Fitting a nanobody to a putative transcriptional regulator

The starting design is a 117-residue nanobody modelled against a putative transcriptional regulator from Alphaproteobacteria. Its framework face rests against a helical part of the target, while its third binding loop reaches toward residues near the end of the target chain. All structures and binding outcomes here come from computation, not from measurement.

Target sequence: MTKLNALKKKLLKRPDVRTEYVSLADEFSIAEALIRARAEADMTQEQVAERMQTSQSYVAKLESGRVSPSMKALQRYAAATGARLKISLEHAASQ

Starting nanobody: QLQLVESGGGLVQAGGSLRLSCTASGSTSRMGWFRQGPGKEREFVAGISVSDGKPWYVDSVKGRFTISRDNAKNTLYLQMNSLKSEDTAVYYCAANPAGDGSNYIHWGKGTRVTVSS

Here is the predicted structure of the unmutated complex.
Amino acid sequence: MTKLNALKKKLLKRPDVRTEYVSLADEFSIAEALIRARAEADMTQEQVAERMQTSQSYVAKLESGRVSPSMKALQRYAAATGARLKISLEHAASQ
Amino acid sequence: QLQLVESGGGLVQAGGSLRLSCTASGSTSRMGWFRQGPGKEREFVAGISVSDGKPWYVDSVKGRFTISRDNAKNTLYLQMNSLKSEDTAVYYCAANPAGDGSNYIHWGKGTRVTVSS
Repeated sequence: MTKLNALKKKLLKRPDVRTEYVSLADEFSIAEALIRARAEADMTQEQVAERMQTSQSYVAKLESGRVSPSMKALQRYAAATGARLKISLEHAASQ
Repeated sequence: QLQLVESGGGLVQAGGSLRLSCTASGSTSRMGWFRQGPGKEREFVAGISVSDGKPWYVDSVKGRFTISRDNAKNTLYLQMNSLKSEDTAVYYCAANPAGDGSNYIHWGKGTRVTVSS
């Protein structure tokens, strides 16, 4: 509850964000995107960790959605899975 | 505008099964399920590519949940087996619209799943 409200406030400060649900979807999309990239590469978390030169527990943490990964972590994960990292911001549709 | 309508939630005993459904009103490129447990943040559960049917799952549900899709009905399913109390949550259908270049995730209103011990 409180964490959701804090995230809402942070995202609503950006001039091109219009609705709360669009902002929250972007954070959940990071965890999903990481798991999807690994699944598309047919890799285990251990294999991704090996290519990233890190631990399997760190990879699991990234995929949990409980941490906000750095841009460098995202780039290394993308490289490890053979994915391209793209970031876009879109205007939220108003009713 | 893409509309998502979930159904199939309910009360079930631990060890039991439920099947969730989500019907989309338009074309989608990716679909998935998220859930929000009591006092927790919304978390990813499972996703599926509409074009090739490849699924992906968060670790906590792998082996117990199966995501699938009926393309003719434009309907997404989540078969949930071996349910545990920690699976108690409101489950949300999520989708990206096909063909418009948007990365927006559209959300349903959610369907409640309660797992009793």

Residues are numbered sequentially along each chain, not by an antibody scheme. Binder Trp56 hydrogen-bonds to target Glu32 and lies against target Glu32, Ile35 and Arg36, with binder Phe44 and Val58 also covering Ile35. Binder Lys54 forms a salt bridge with target Asp42. In the third loop, binder Ser102 and Asn103 hydrogen-bond to target Glu90. Each candidate below makes substitutions in the baseline, meaning the best binder so far.

Is binding predicted to be lost with P55L and Y104F? No, it's preserved at about the same level. Binder position 55 only grazes target Ala39 as either proline or leucine. Without its hydroxyl, the ring at 104 keeps target Ala92 and trades Val22 for Glu90, while binder Phe34 gains contact with target Glu32. The hydroxyl seems dispensable in this pose, but with no gain the baseline stays.

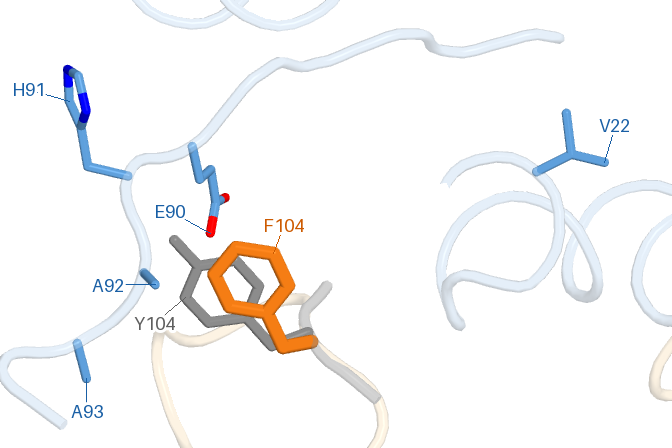
Y104F near target Val22, Glu90 and Ala92, with the old side chain gray, the new one orange and target residues blue. Dashes in these pictures mark polar contacts in a single prediction; the discussion ignores those that don't recur across predictions.

What is the expected binding outcome of R30W and N103Y? Probably much diminished binding. In the baseline, binder Arg30 leans on target Arg36 despite their shared positive charge, and binder Asn103 hydrogen-bonds to target Ser88 as well as Glu90. The candidate cannot be placed reliably, so crowding by the new rings is only a guess.

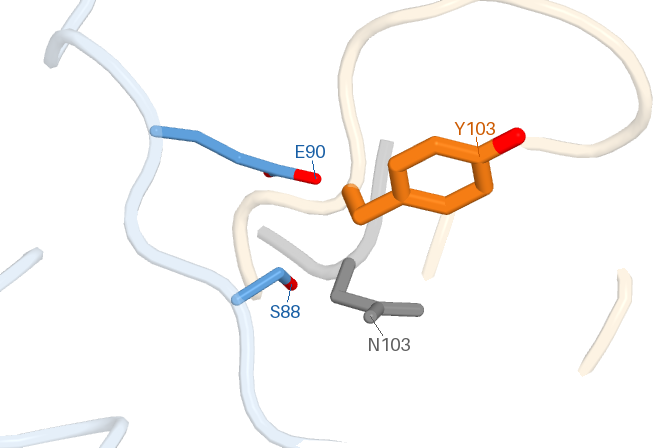
N103Y laid onto the baseline pose, beside target Ser88 and Glu90.

Would swapping the baseline for the Y104K and I105S variant improve predicted binding? No, it's a large setback. Binder Tyr104 rests on target Val22 and Ala92, and binder Ile105 on target Ser29. A charged chain and a small polar group offer less surface for such packing, which may explain why no convincing pose emerges. Either substitution could be responsible.

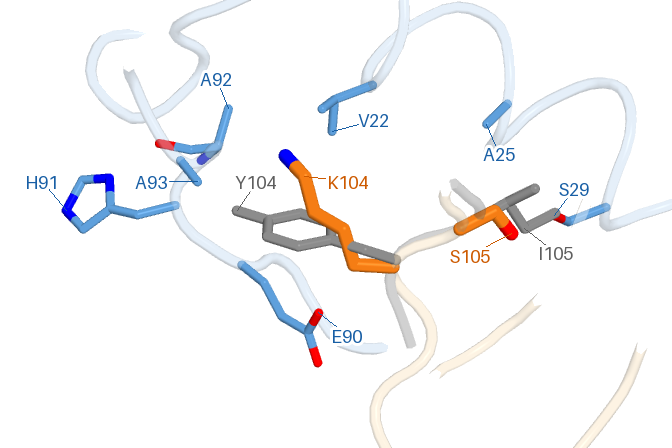
Y104K and I105S overlaid on the baseline pose, with target Val22, Ser29 and Ala92.

Is K54R with N103Y a neutral change as far as modelled binding goes? No, it's detrimental, and the pose is uncertain. Arginine could in principle keep the salt bridge to target Asp42. Suspicion therefore leans toward the tyrosine, which may not reproduce asparagine's bond to target Ser88, but the pair does not separate them.

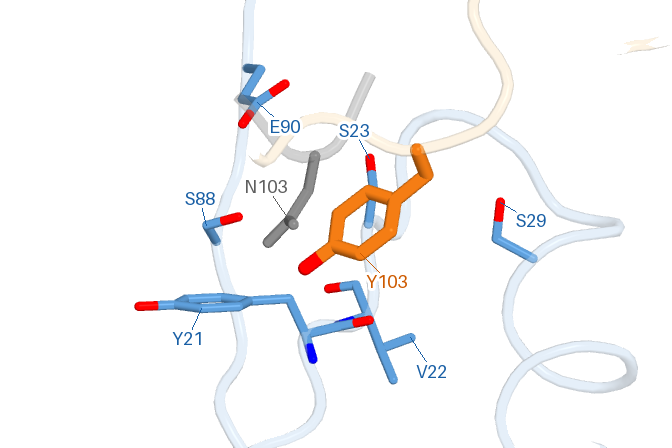
N103Y among target Tyr21, Val22, Ser88 and Glu90.

In predicted binding, is the W56Q and S102Y variant an improvement or a regression? A large regression, with no dependable pose. Glutamine can hydrogen-bond but lacks the broad ring that binder Trp56 spreads over target Ile35 and Arg36. The bulky tyrosine at 102 may also disrupt serine's bond to target Glu90.

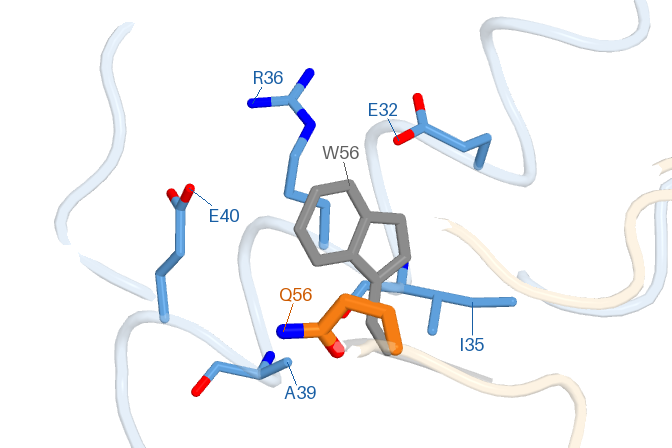
W56Q placed on the baseline pose, facing target Glu32, Ile35 and Arg36.

Is computed binding lost with W56D and S102H? Yes, it declines sharply, and the binder's placement is unresolved. Aspartate removes the ring and would put a negative charge near target Glu32, plausibly turning a hydrogen bond into repulsion. Histidine at 102 replaces a partner of target Glu90 and may share the blame.

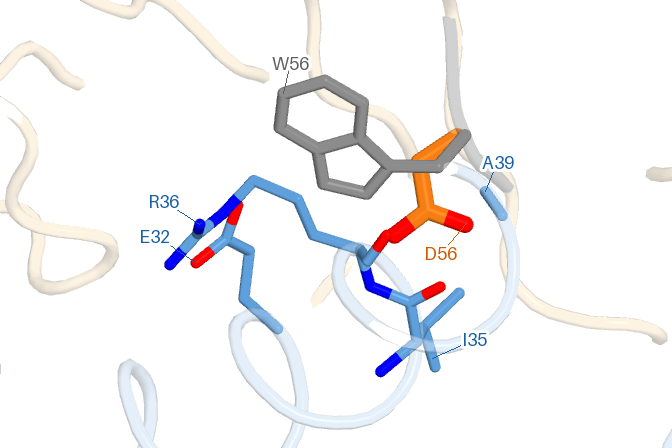
W56D superimposed on the baseline pose, with target Glu32, Ile35, Arg36 and Ala39.

What binding outcome should we expect from G101N and Y104I? Probably diminished binding. Binder Gly101 hardly reaches target Glu90, but its flexibility may help shape the loop. Branched isoleucine may also fit target Val22 and Ala92 less well than a flat ring. There is no trustworthy pose to check either idea.

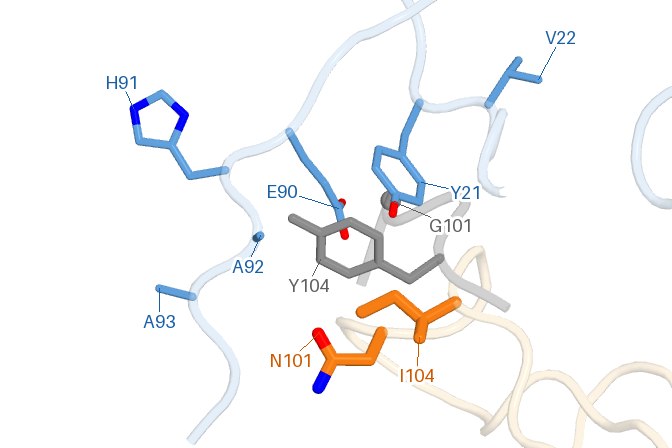
Y104I and G101N near target Val22, Glu90 and Ala92.

Would trading the baseline for the R30Y and K54V variant strengthen modelled binding? No, it's a major setback, without a settled pose. Tyrosine removes the positive charge beside target Arg36, which sounds helpful, but valine cannot form lysine's salt bridge to target Asp42. Any relief from repulsion appears to be outweighed.

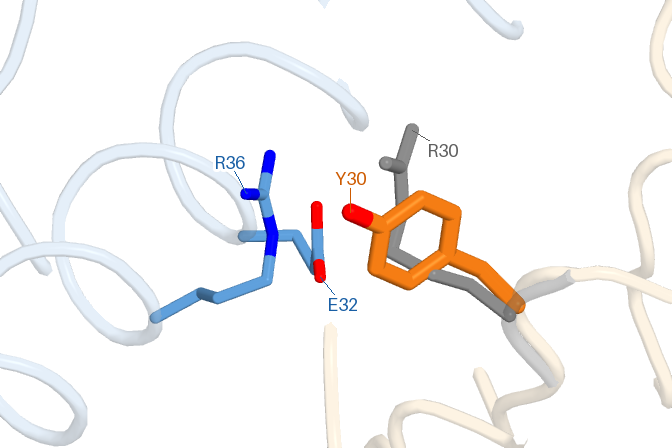
R30Y laid onto the baseline pose, next to target Glu32 and Arg36.

Are R30H and P55V predicted to be neutral for binding? No, they're detrimental. Histidine may not reach target Arg36 as arginine does, and valine frees a backbone that proline restrained near target Ala39. The pose is too uncertain to tell which matters.

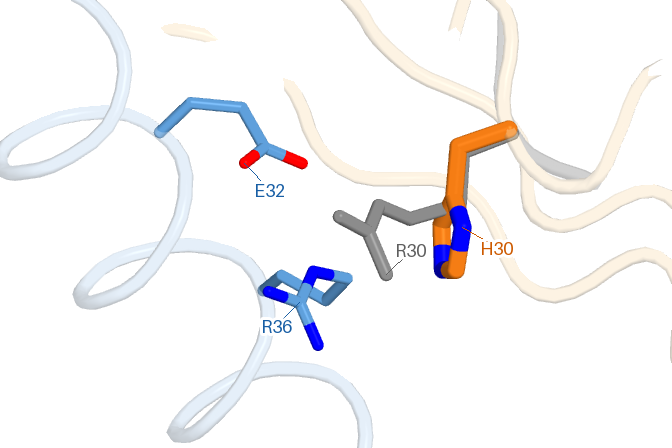
R30H overlaid on the baseline pose, with target Glu32 and Arg36.

Is the K54T and W56Y variant an improvement or a regression in computed binding? Neither; it performs on par, and the baseline stays. Binder Thr54 gives up lysine's contacts with target Glu40 and Asp42. Binder Tyr56, however, keeps tryptophan's hydrogen bond and packing and extends to target Ala39. Elsewhere, binder Ser49 gains a hydrogen bond to target Glu40, and binder Arg30 comes off target Arg36. The gains may offset the losses, so the salt bridge looks replaceable here.

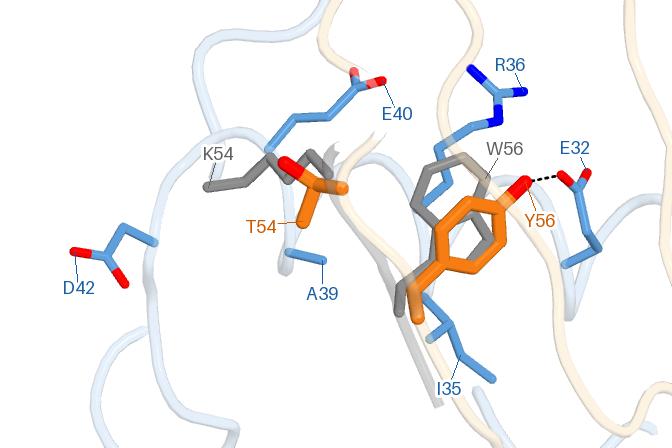
W56Y and K54T against target Glu32, Ile35, Arg36, Ala39, Glu40 and Asp42.

Is binding expected to be lost with R30S and N103H? Yes, it declines steeply, and no clear pose results. Serine is probably too short to lie along target Arg36, and histidine may miss asparagine's bond to target Ser88. Every candidate so far that alters binder Arg30 has fared worse, though always with a second substitution aboard.

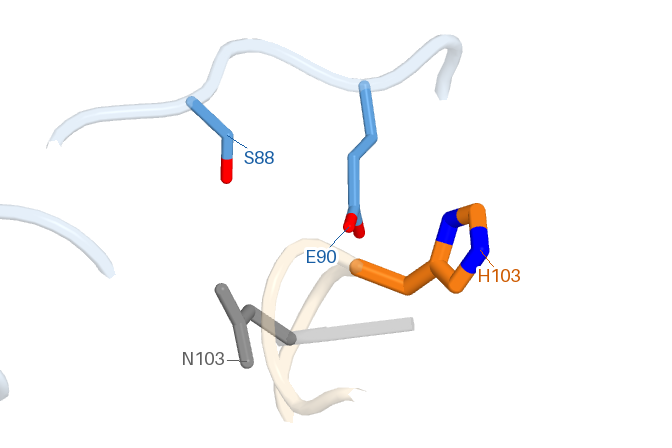
N103H set onto the baseline pose, beside target Ser88 and Glu90.

What is the expected binding outcome of P55T and I105S? Probably greatly improved binding, and both substitutions enter the baseline. Neither makes a substantial contact: binder Thr55 only brushes target Ala39, and binder Ser105 gives up isoleucine's hold on target Ser29. Instead, the pose shifts. Binder Tyr104 now pairs backbone to backbone with target Glu27 and hydrogen-bonds to target Glu32. Binder Phe34 moves from target Phe28 to Ser29, and binder Trp56 stops packing against Glu32 while keeping its hydrogen bond.

Shedding isoleucine's bulk or proline's rigidity may let the binder settle this way, though neither can be credited alone. Since I105S also appeared in the poor candidate with Y104K, the lysine now looks the likelier cause of that result.

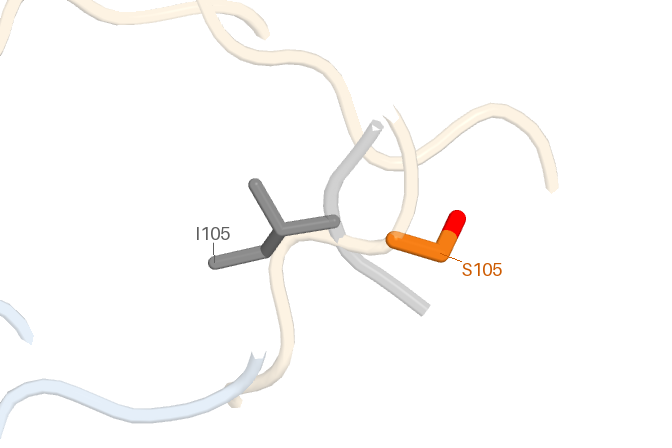
I105S with the old binder laid onto the new pose, where no target residue is near enough to draw.

Would swapping this baseline for the W56Y and S102E variant improve predicted binding? No, it's a setback. Binder Tyr56 keeps the bond to target Glu32 and packs more widely. Binder position 102 exchanges contact with target Phe28 for a salt bridge to target Arg36, and binder Arg30 gains one to target Glu32. These contacts look favorable and do not explain the decline.

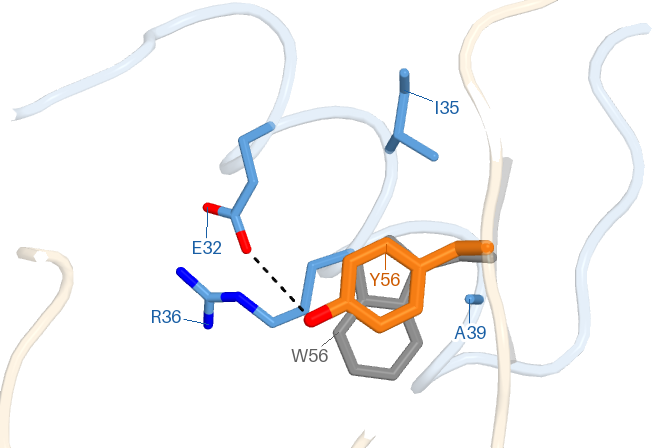
W56Y beside target Glu32, Ile35, Arg36 and Ala39.

Is W56Q with Y104K neutral as far as computed binding goes? No, it's strongly detrimental, and the binder has no reliable placement. Binder Trp56 and Tyr104 both hydrogen-bond to target Glu32 and lie against its helix. Flexible polar chains probably cannot supply that combination of shape and bonding, even though lysine's charge complements glutamate.

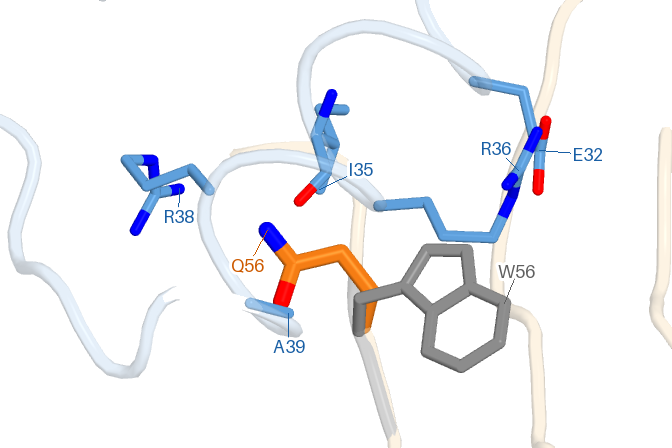
W56Q laid onto the baseline pose, near target Glu32, Ile35 and Arg36.

In modelled binding, is the T55S and N103G variant an improvement or a regression? An improvement, and it becomes the baseline. Binder Ser55 drops threonine's faint contact with target Ala39, while binder Gly103 skims target Glu27 and Phe28 just as asparagine does in the shifted pose. These contacts do not account for the gain. Glycine may ease the loop's bend beside binder Tyr104, but its effect is not separated from serine's.

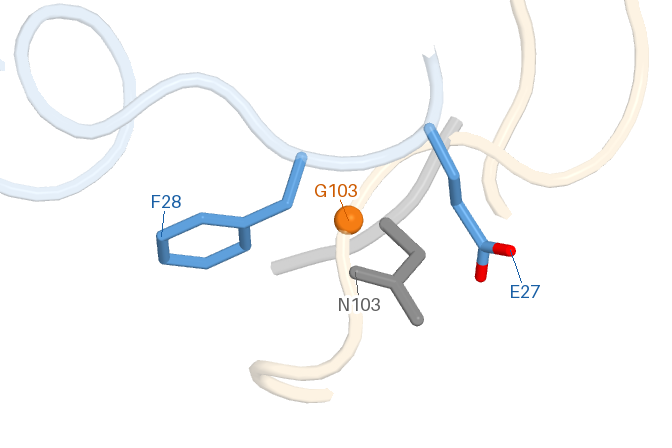
N103G next to target Glu27 and Phe28.

Is predicted binding lost with D100N and Y104W? Yes, it declines. Binder Trp104 still bonds to and rests on target Glu32, but the backbone bond to target Glu27 disappears, perhaps because the larger ring displaces the loop. Binder Asn100 lacks aspartate's charge and its light contact with target Arg36, and binder Trp56 loses target Ala39. Any of these could contribute.

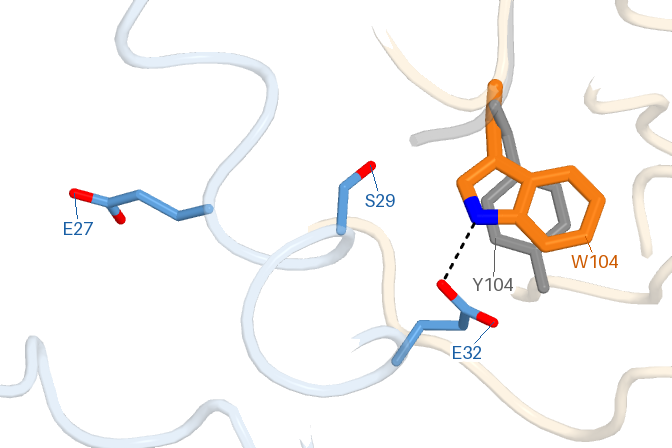
Y104W with target Glu27, Ser29 and Glu32.

What should we expect for binding with W56Y and Y104K? Probably much diminished binding. No firm pose is available to inspect. Tyrosine at 56 retains the bond to target Glu32 in other candidates, whereas lysine at 104 removes a ring that rests on that residue. Every candidate carrying Y104K does far worse, which implicates it without clearing W56Y.

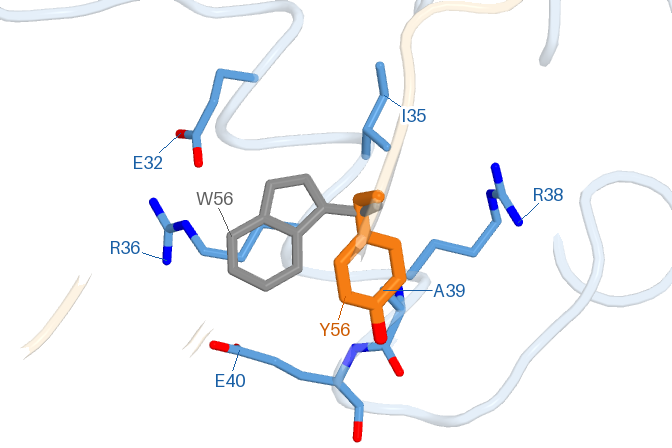
W56Y overlaid on the baseline pose, with target Glu32, Ile35, Arg36 and Ala39.

Would replacing the baseline with the W56Y and S105T variant improve computed binding? No, it's a large setback. Binder Tyr56 keeps tryptophan's target partners, and position 105 loses only a marginal contact with target Glu27, so the contacts leave the drop unexplained. Threonine branches near the backbone as the original isoleucine does, which might disfavor the shifted pose, but W56Y may also be costly.

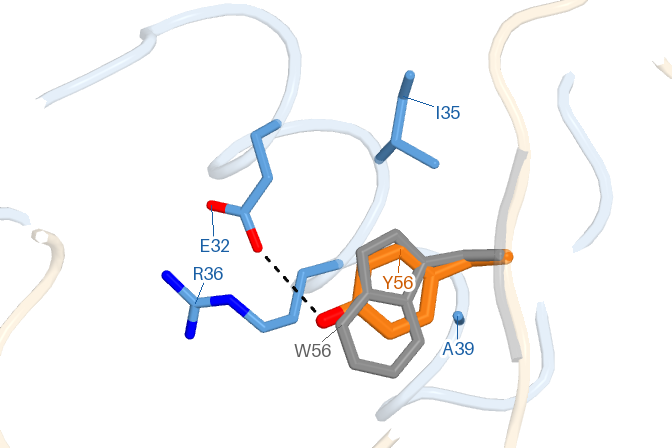
W56Y facing target Glu32, Ile35, Arg36 and Ala39.

Is W56Y with G103L expected to be neutral for binding? No, it's severely detrimental, and the pose is undetermined. Leucine adds bulk and restricts the backbone where binder Gly103 passes target Glu27 and Phe28. That could unsettle the loop, while the smaller ring at 56 may add to the loss.

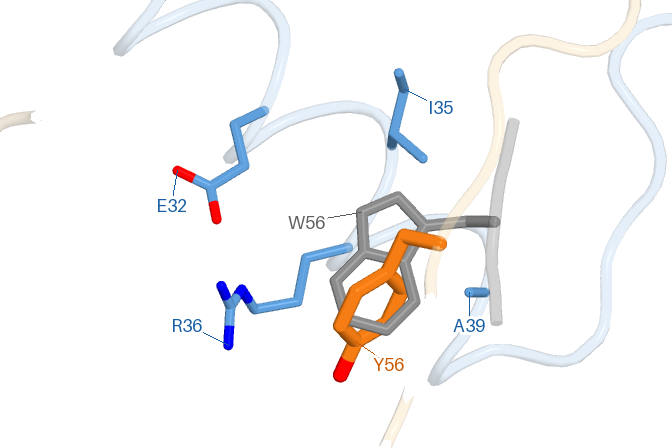
W56Y shown with target Glu32, Ile35, Arg36 and Ala39.

The best design overall is the T55S and N103G candidate, which differs from the start by P55S, N103G and I105S. Its predicted binding is far better than the starting design's, and its interface is modelled with confidence.

Final nanobody: QLQLVESGGGLVQAGGSLRLSCTASGSTSRMGWFRQGPGKEREFVAGISVSDGKSWYVDSVKGRFTISRDNAKNTLYLQMNSLKSEDTAVYYCAANPAGDGSGYSHWGKGTRVTVSS

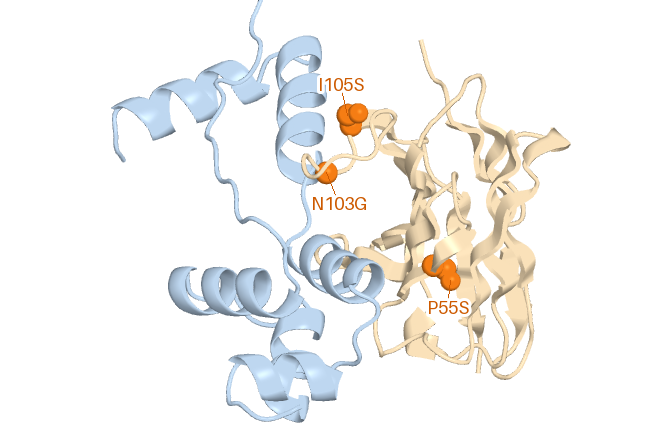
The whole final complex, with the target pale blue, the binder pale orange and side chains that differ from the start as orange spheres.

The predictions favor a binder that meets the target helix from Glu32 to Ala39 with aromatic side chains able to hydrogen-bond. Binder Trp56 and Tyr104 both bond to target Glu32, with Trp56 covering target Ile35, Arg36 and Ala39 and Tyr104 pairing with the backbone of target Glu27. Hydrophobic Phe44 and Val58 on the binder also cover Ile35. Around this core, binder Lys54 and Arg42 form salt bridges with target Asp42 and Asp26, respectively, and binder Asp59 bonds to target Gln45. Binder Phe34 and Trp107 rest on target Ser29 and Asp26. Of these supporting residues, only Lys54 is varied here.

The favored design has small residues beside the two key rings: serine at binder positions 55 and 105, and glycine at 103. The predictions argue against nonaromatic residues at 56 or 104, bulk at 103 and replacing binder Arg30, although each was tried only alongside another substitution. Even candidates that exchange one ring for another at best break even, so the predicted preference is to keep Trp56 and Tyr104 and leave room around them.